# A nanobody against a Moraxella UPF0033 domain

The site on this UPF0033 domain-containing protein from Moraxella posed a problem of mixed chemistry. A helix, a strand and their neighbouring loops placed polar groups close beside hydrophobic ones, so a binder had to cover the nonpolar surface while replacing the hydrogen bonds that polar groups would otherwise make with water.

Target sequence: MFDTLTAEDKSTLNAHLTSKLEALNLPLNIVEVFYDARNLPCPMPLLKAKVTLRHVTDNQALYLIATDQNSQKDLVTYCNKNALIAHTWHSHDLTNETPIYHFIIIKPAN

Starting nanobody sequence: EVQLVESGGGLVQAGGSLRLFCAASGFTFGDIDISWLRQAPGKRREWVALIDSSEKPIYADSVKDRFTISRDNAKNTVSLQMNSLKPEDTAIYFCARIVWIKNQDIYRIKMYWGQGTQVTVSS

Co-folded model of the target and the binder:
């Protein structure tokens, strides 16, 4: 059984996503899919990102969060090698004691 | 069926004030984040403000200190008080919600907005 986001978590994530998309001058509806990779050790956040990107249509985006510090480098490296556009940042919120690493990954058209 | 209906738009002179309302039908705002968006002629729809379920507001820099978003859960409404209006605030204003639909271990995210309400600020 998969963990469910709380209403408070969704509110915090909505705020992060909306603010970041505006700062990047991207469409507010560009993100189609979210994946919660918190508490997954390397390399699981990368593997889940790869699988989840199959659910994202061209010119749209995946929003993913993780807690593993090495996953930030892994995900950026993967995106650069595969012509995916990645925007990343971190925060110290959502009921976690460790930093949360955020990723907006845009799937360009073929 | 779930619907968002915006109202309160109109023509106002620069420096004036206007209050927009968003009413929900088919659902209760209680635990849901609500945003105001706007679209000026020839421009992309942009974010204006968000209010979360705890009544915590967040504003775009362009409207900070001039606009106030609030919610009234008893009336099932969200409002946007717009003060010190400028001609560049002229736009269609939309009330929007972001829906998180869980499918196994992913969420699909969809944004919904109403038909909008026109705000025109004349000099």
């Amino acid at each position: 059984m998969f963990d469910t986001l709380t209403a408070e978590d969704k509110s915090t994530l909505n705020a992060h996503l909306t603010s970041k998309l505006e700062a990047l001058n991207l469409p507010l509806n560009i993100v189609e899919v979210f994946y919660d990779a918190r508490n997954l050790p390397c390399p699981m956040p990368l593997l889940k990102a790869k699988v989840t990107l199959r659910h994202v249509t061209d010119n749209q985006a995946l929003y993913l969060i993780a807690t593993d510090q090495n996953s930030q480098k892994d995900l950026v490296t993967y995106c650069n090698k595969n012509a995916l556009i990645a925007h990343t940042w971190h925060s110290h919120d959502l009921t976690n004691e460790t930093p949360i690493y955020h990723f907006i990954i845009i799937k360009p058209a073929n | 069926e779930v619907q968002l209906v915006e109202s309160g738009g109109g023509l106002v002179q620069a420096g004036g004030s206007l209050r927009l309302f968003c009413a929900a039908s088919g659902f209760t705002f209680g635990d849901i984040d609500i945003s105001w968006l706007r679209q000026a002629p020839g421009k992309r729809r942009e974010w204006v403000a968000l209010i979360d379920s705890s009544e915590k507001p967040i504003y775009a820099d362009s409207v900070k200190d001039r606009f106030t978003i609030s919610r009234d859960n008893a009336k099932n409404t969200v409002s946007l008080q717009m003060n010190s209006l400028k001609p560049e605030d002229t736009a269609i204003y939309f009330c929007a919600r972001i829906v998180w639909i869980k499918n196994q271990d992913i969420y699909r995210i969809k944004m919904y907005w109403g038909q909008g309400t026109q705000v025109t600020v004349s000099s």

Residues were numbered sequentially along each chain, without an antibody numbering scheme. Each design was compared with the working design, the best obtained up to that point. All structures and outcomes were computed predictions, and none was a laboratory measurement.

## The tip of CDR3 and the target strand

Q104V, in the binder's CDR3, was judged neutral for predicted binding. Glutamine and valine both merely grazed target F2, which suggested that the position was too peripheral for added hydrophobicity to matter. The starting nanobody remained the working design.

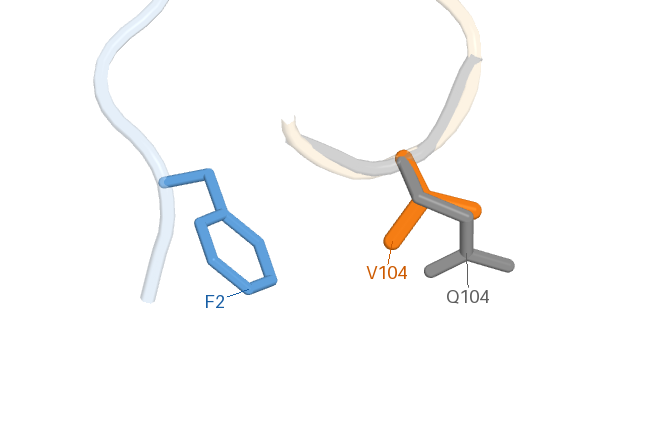
Q104V beside target F2, with the old side chain in gray, the new one in orange and the target in blue. The close-ups each come from a single predicted structure, whose polar contacts are dashed; the text goes by what most predictions agree on, which may be fewer bonds.

The Y107V variant, also in CDR3, was expected to bind far more weakly than the working design. The tyrosine had rested against target L5 and F34, hydrogen-bonded to the L5 backbone and paired its own backbone with that of F34. With valine, no reliable binding arrangement emerged, plausibly because so short a side chain could not bridge the target's N-terminal loop and strand.

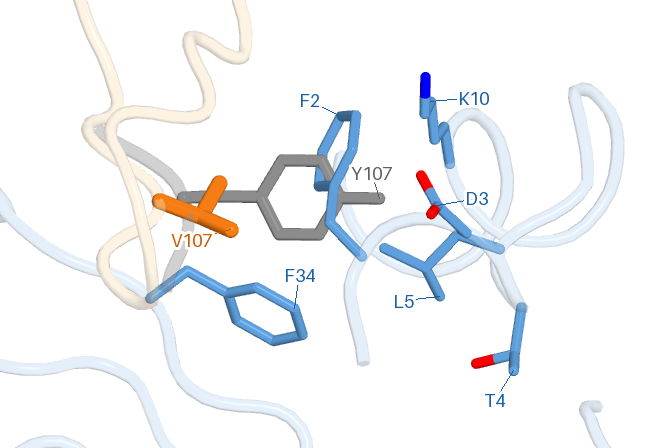
Y107V with target F2, D3, T4, L5, K10 and F34.

When Y107K was assessed, the binder fell far below the working design in predicted binding. It could not be placed on the target with confidence. Lysine offered length and a hydrogen-bond donor but no flat ring, so reach alone seemed unable to replace the packing against target L5 and F34. Tyrosine was kept.

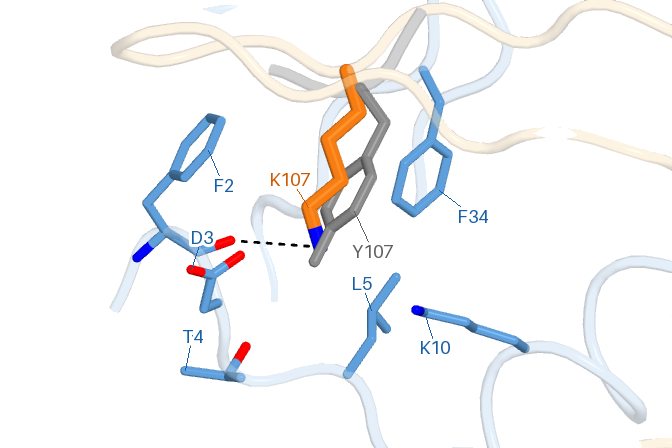
Y107K with target F2, D3, T4, L5, K10 and F34.

## CDR2 and the target helix

I58L, in CDR2, counted as a gain for predicted binding and entered the working design. Leucine lay against A15 of the target helix just as isoleucine had, while binder I98 lost its contact with target N14. Either isomer could suit a small nonpolar partner such as alanine, and the contacts did not explain the improvement.

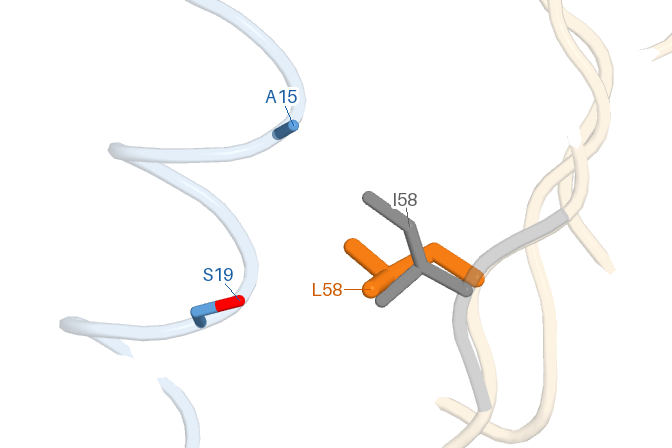
I58L with target A15 and S19.

The L50D variant, also in CDR2, was predicted to bind more weakly and was set aside. Leucine had only brushed target N14 and T18, whereas aspartate hydrogen-bonded to target S11. Binder R44 and W47 gained hydrogen bonds with target E22, but W47 lost its packing against target E22 and L28. The new bonds may not have repaid that loss and the cost of stripping water from a carboxylate.

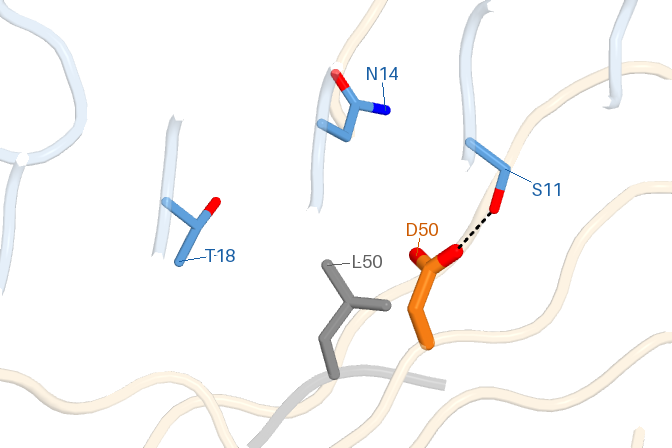
L50D with target S11, N14 and T18.

## CDR3 around target F34

On assessment, Y107N left the binder far behind the working design in computed binding. No dependable pose replaced the one in which tyrosine engaged target L5 and F34. A small polar amide had thus fared like valine and lysine, pointing to a need for the large aromatic side chain, which was retained.

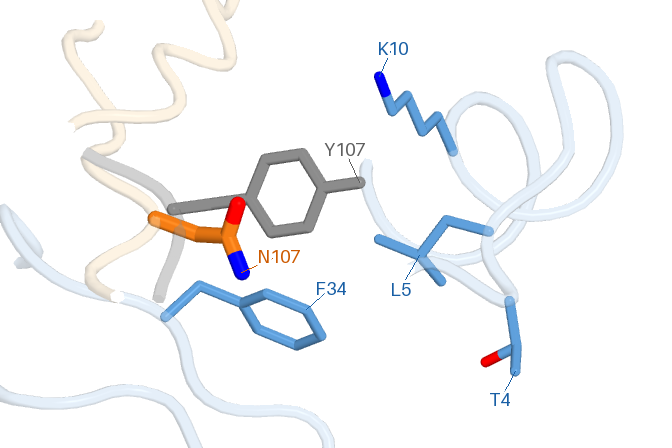
Y107N with target T4, L5, K10 and F34.

I109E, further along CDR3, was judged a large loss for predicted binding and was dropped. Isoleucine had leaned on target F34 while its backbone hydrogen-bonded to that of target E32. The glutamate variant had no trustworthy pose, perhaps because it would bring a negative charge against a hydrophobic ring and near another acid.

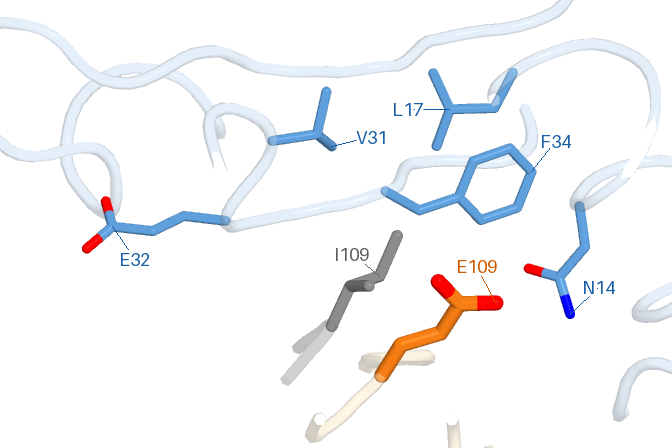
I109E laid onto the earlier design's pose, with target N14, L17, V31, E32 and F34.

## The helix face and its neighbouring loops

The D33Q variant, in CDR1, was expected to bind less well than the working design. Aspartate had hydrogen-bonded to both S11 and N14 on the target helix. Glutamine kept the N14 bond but only packed against target K10 and S11, and binder R44 lost its bond to target N25. The shorter, charged aspartate apparently fitted this polar pair better, and it stayed.

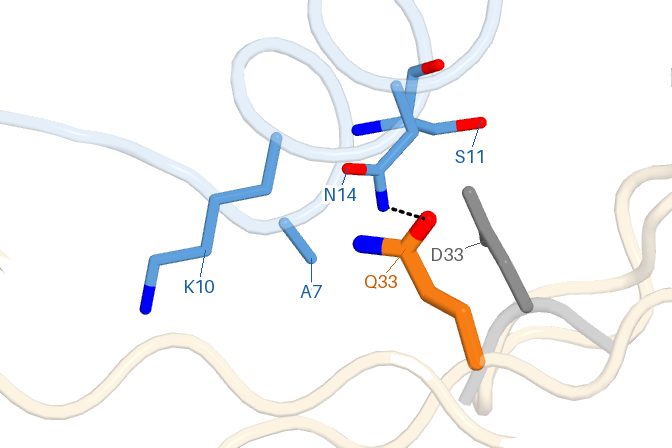
D33Q with target A7, K10, S11 and N14.

With M111W in CDR3, the binder outperformed the working design in predicted binding. Tryptophan preserved methionine's packing against target L28 and N29 and added a hydrogen bond to the L28 backbone. Elsewhere, binder I98 regained contact with target N14 as binder W100 lost it. The indole's broad surface and NH donor probably suited this loop, and the substitution was carried forward.

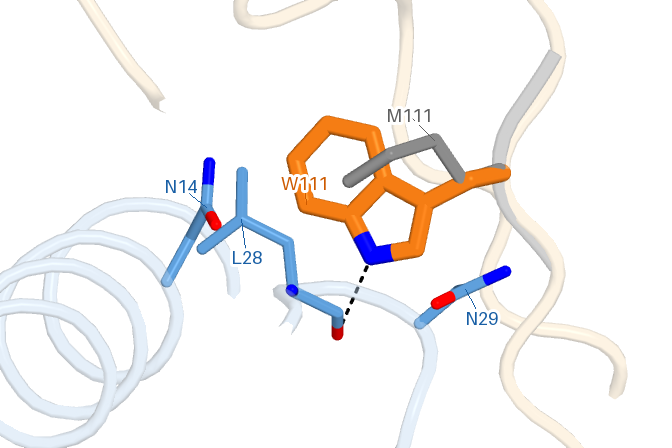
M111W with target N14, L28 and N29.

D33Y+W100Q, spanning CDR1 and CDR3, amounted to a severe loss for predicted binding and was not kept. Binder D33 had bonded to target S11 and N14, while W100 had nestled among target L5, K10, L13 and F34. The variant could not be positioned reliably. Crowding at the helix and loss of aromatic packing were both plausible causes, but their effects could not be separated.

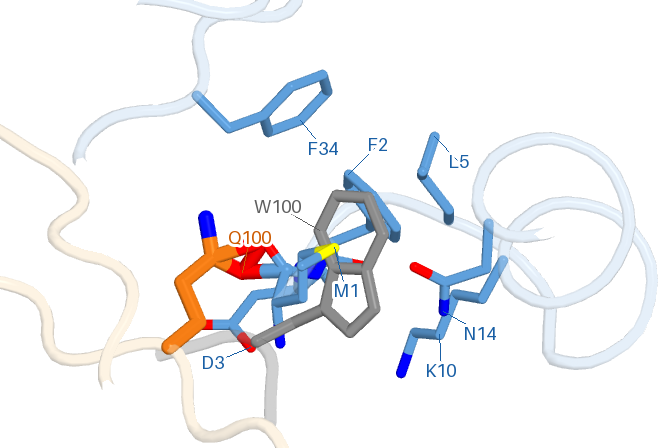
W100Q with target F2, L5, K10, N14 and F34.

The D105F variant, in CDR3, was expected to bind on a par with the working design. Aspartate had contacted target F2 and Y35 and hydrogen-bonded to the latter. Phenylalanine only skimmed Y35, and binder I106 also lost its packing there. These contacts therefore seemed to contribute little, and the working design was unchanged.

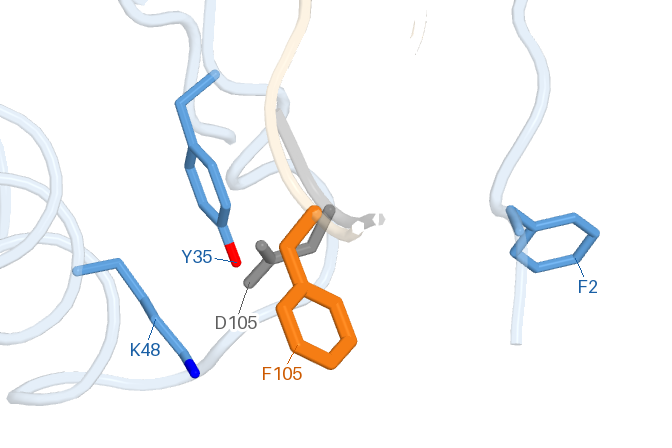
D105F with target F2, Y35 and K48.

When I98R+I109V was assessed, the binder surpassed the working design in predicted binding, and both CDR3 substitutions were adopted. Binder I98 had contacted only target N14. Arginine hydrogen-bonded to target N14, T18 and the L28 backbone while lying against N14 and L17, its long chain and multiple donors apparently linking helix to loop. Binder V109 kept the backbone bond to target E32 and packed along V31, E32 and V33 as well as F34.

In the framework, binder L37 and R45 gained contact with target L28 as binder W47 lost it, and binder L58 and W100 drew away from target A15 and L5, respectively. Neither substitution was tested alone, so the credit belonged to the pair.

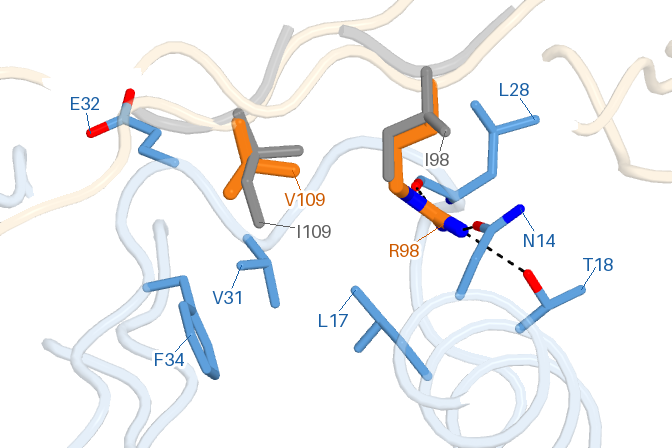
I98R+I109V with target N14, L17, T18, L28, V31, E32 and F34.

D33N+L50I, in CDR1 and CDR2, was judged a large setback for predicted binding and was discarded. Asparagine held the hydrogen bond to target S11 but lost the one to N14, while isoleucine pressed on N14, which leucine had scarcely reached. Exchanging an acceptor oxygen for an amide donor may have upset the polar network, although the branched isoleucine could also have contributed.

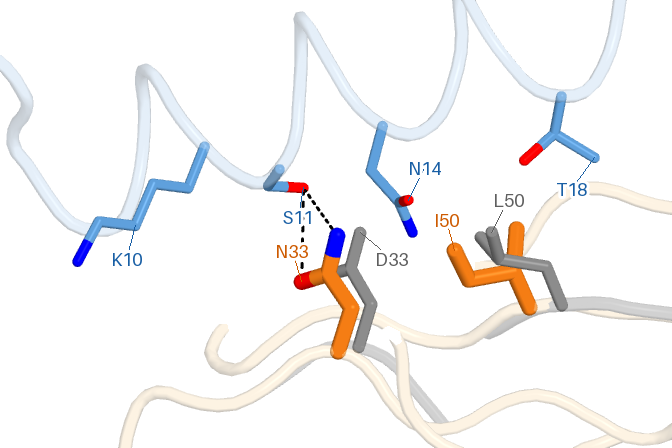
D33N+L50I with target K10, S11, N14 and T18.

The W111A variant was predicted to bind far more weakly, so tryptophan stayed in CDR3. Alanine still touched target L28 and N29 and made a backbone hydrogen bond to N29, but the bond to the L28 backbone disappeared. Binder W113 gained contacts on this loop, while binder R44 lost its bond to the target N25 backbone. Tryptophan's advantage over both methionine and alanine suggested that its bulk, its donor or both mattered.

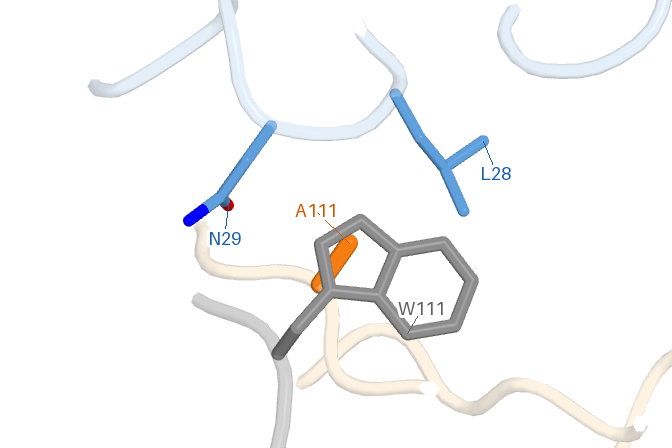
W111A with target L28 and N29.

## Contacts near target S11 and H55

Assessed with D52E in CDR2, the binder performed like the working design in predicted binding. Aspartate made only glancing contact with target S11, and glutamate did the same with S11 and A15. The longer acid seemed to find no firm partner, and it was not adopted.

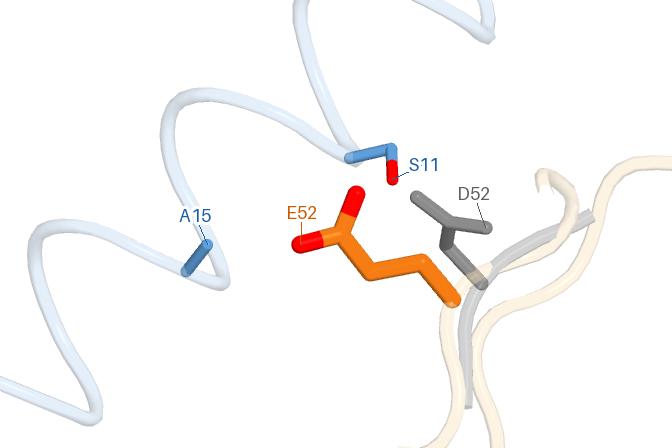
D52E with target S11 and A15.

R108T, in CDR3, was rated neutral for predicted binding and was not carried forward. Arginine's hydrogen bond to the target H55 backbone gave way to a faint contact between threonine and target E32, while binder D105 gained a salt bridge with target K48. Either the original bond mattered little or the new bridge offset its loss.

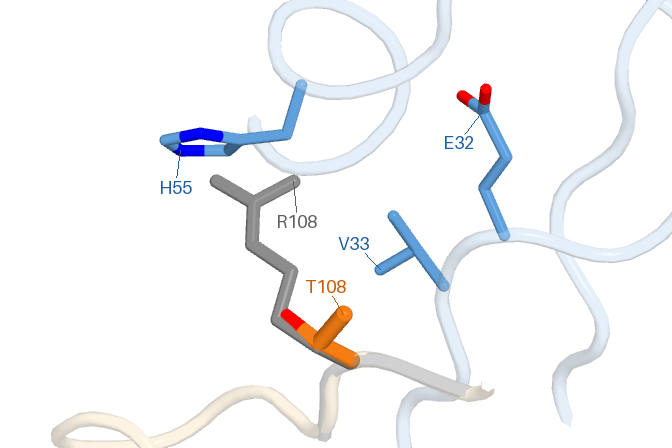
R108T with target E32, V33 and H55.

## The interface as a whole

The best design overall carried I58L+I98R+I109V+M111W. Its interface was modelled with confidence, and its predicted binding was far better than that of the starting nanobody.

Final sequence: EVQLVESGGGLVQAGGSLRLFCAASGFTFGDIDISWLRQAPGKRREWVALIDSSEKPLYADSVKDRFTISRDNAKNTVSLQMNSLKPEDTAIYFCARRVWIKNQDIYRVKWYWGQGTQVTVSS

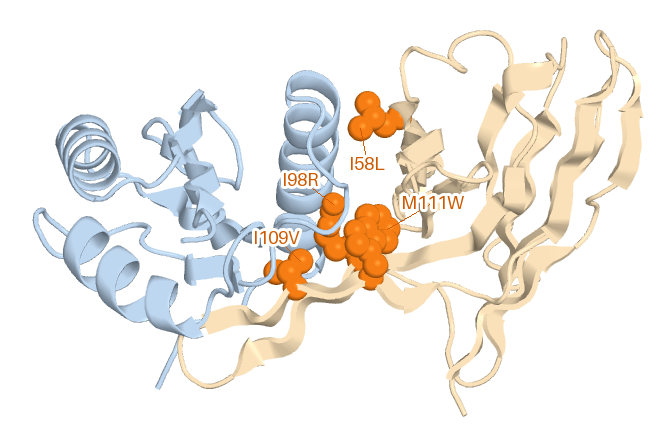
The whole final complex, with the target in pale blue, the binder in pale orange and the side chains that differ from the start as orange spheres.

The predictions favored a CDR3 that surrounded target F34 with aromatic and aliphatic side chains: tyrosine at 107, valine or isoleucine at 109, and probably tryptophan at 100, which was replaced only in a pair. Against the helix and the following loop, they favored aspartate at binder position 33 for target S11 and N14, leucine at 58, and tryptophan at 111 for the target L28 backbone. Arginine at 98, which reached both helix and loop, was favored together with valine at 109.

Binder positions 52, 104, 105 and 108 tolerated the substitutions tried without benefiting from them. The changes to avoid, on these predictions, were removing the ring at 107, shrinking 111, placing an acid at 50 or 109, and disturbing the paired hydrogen bonds of binder D33.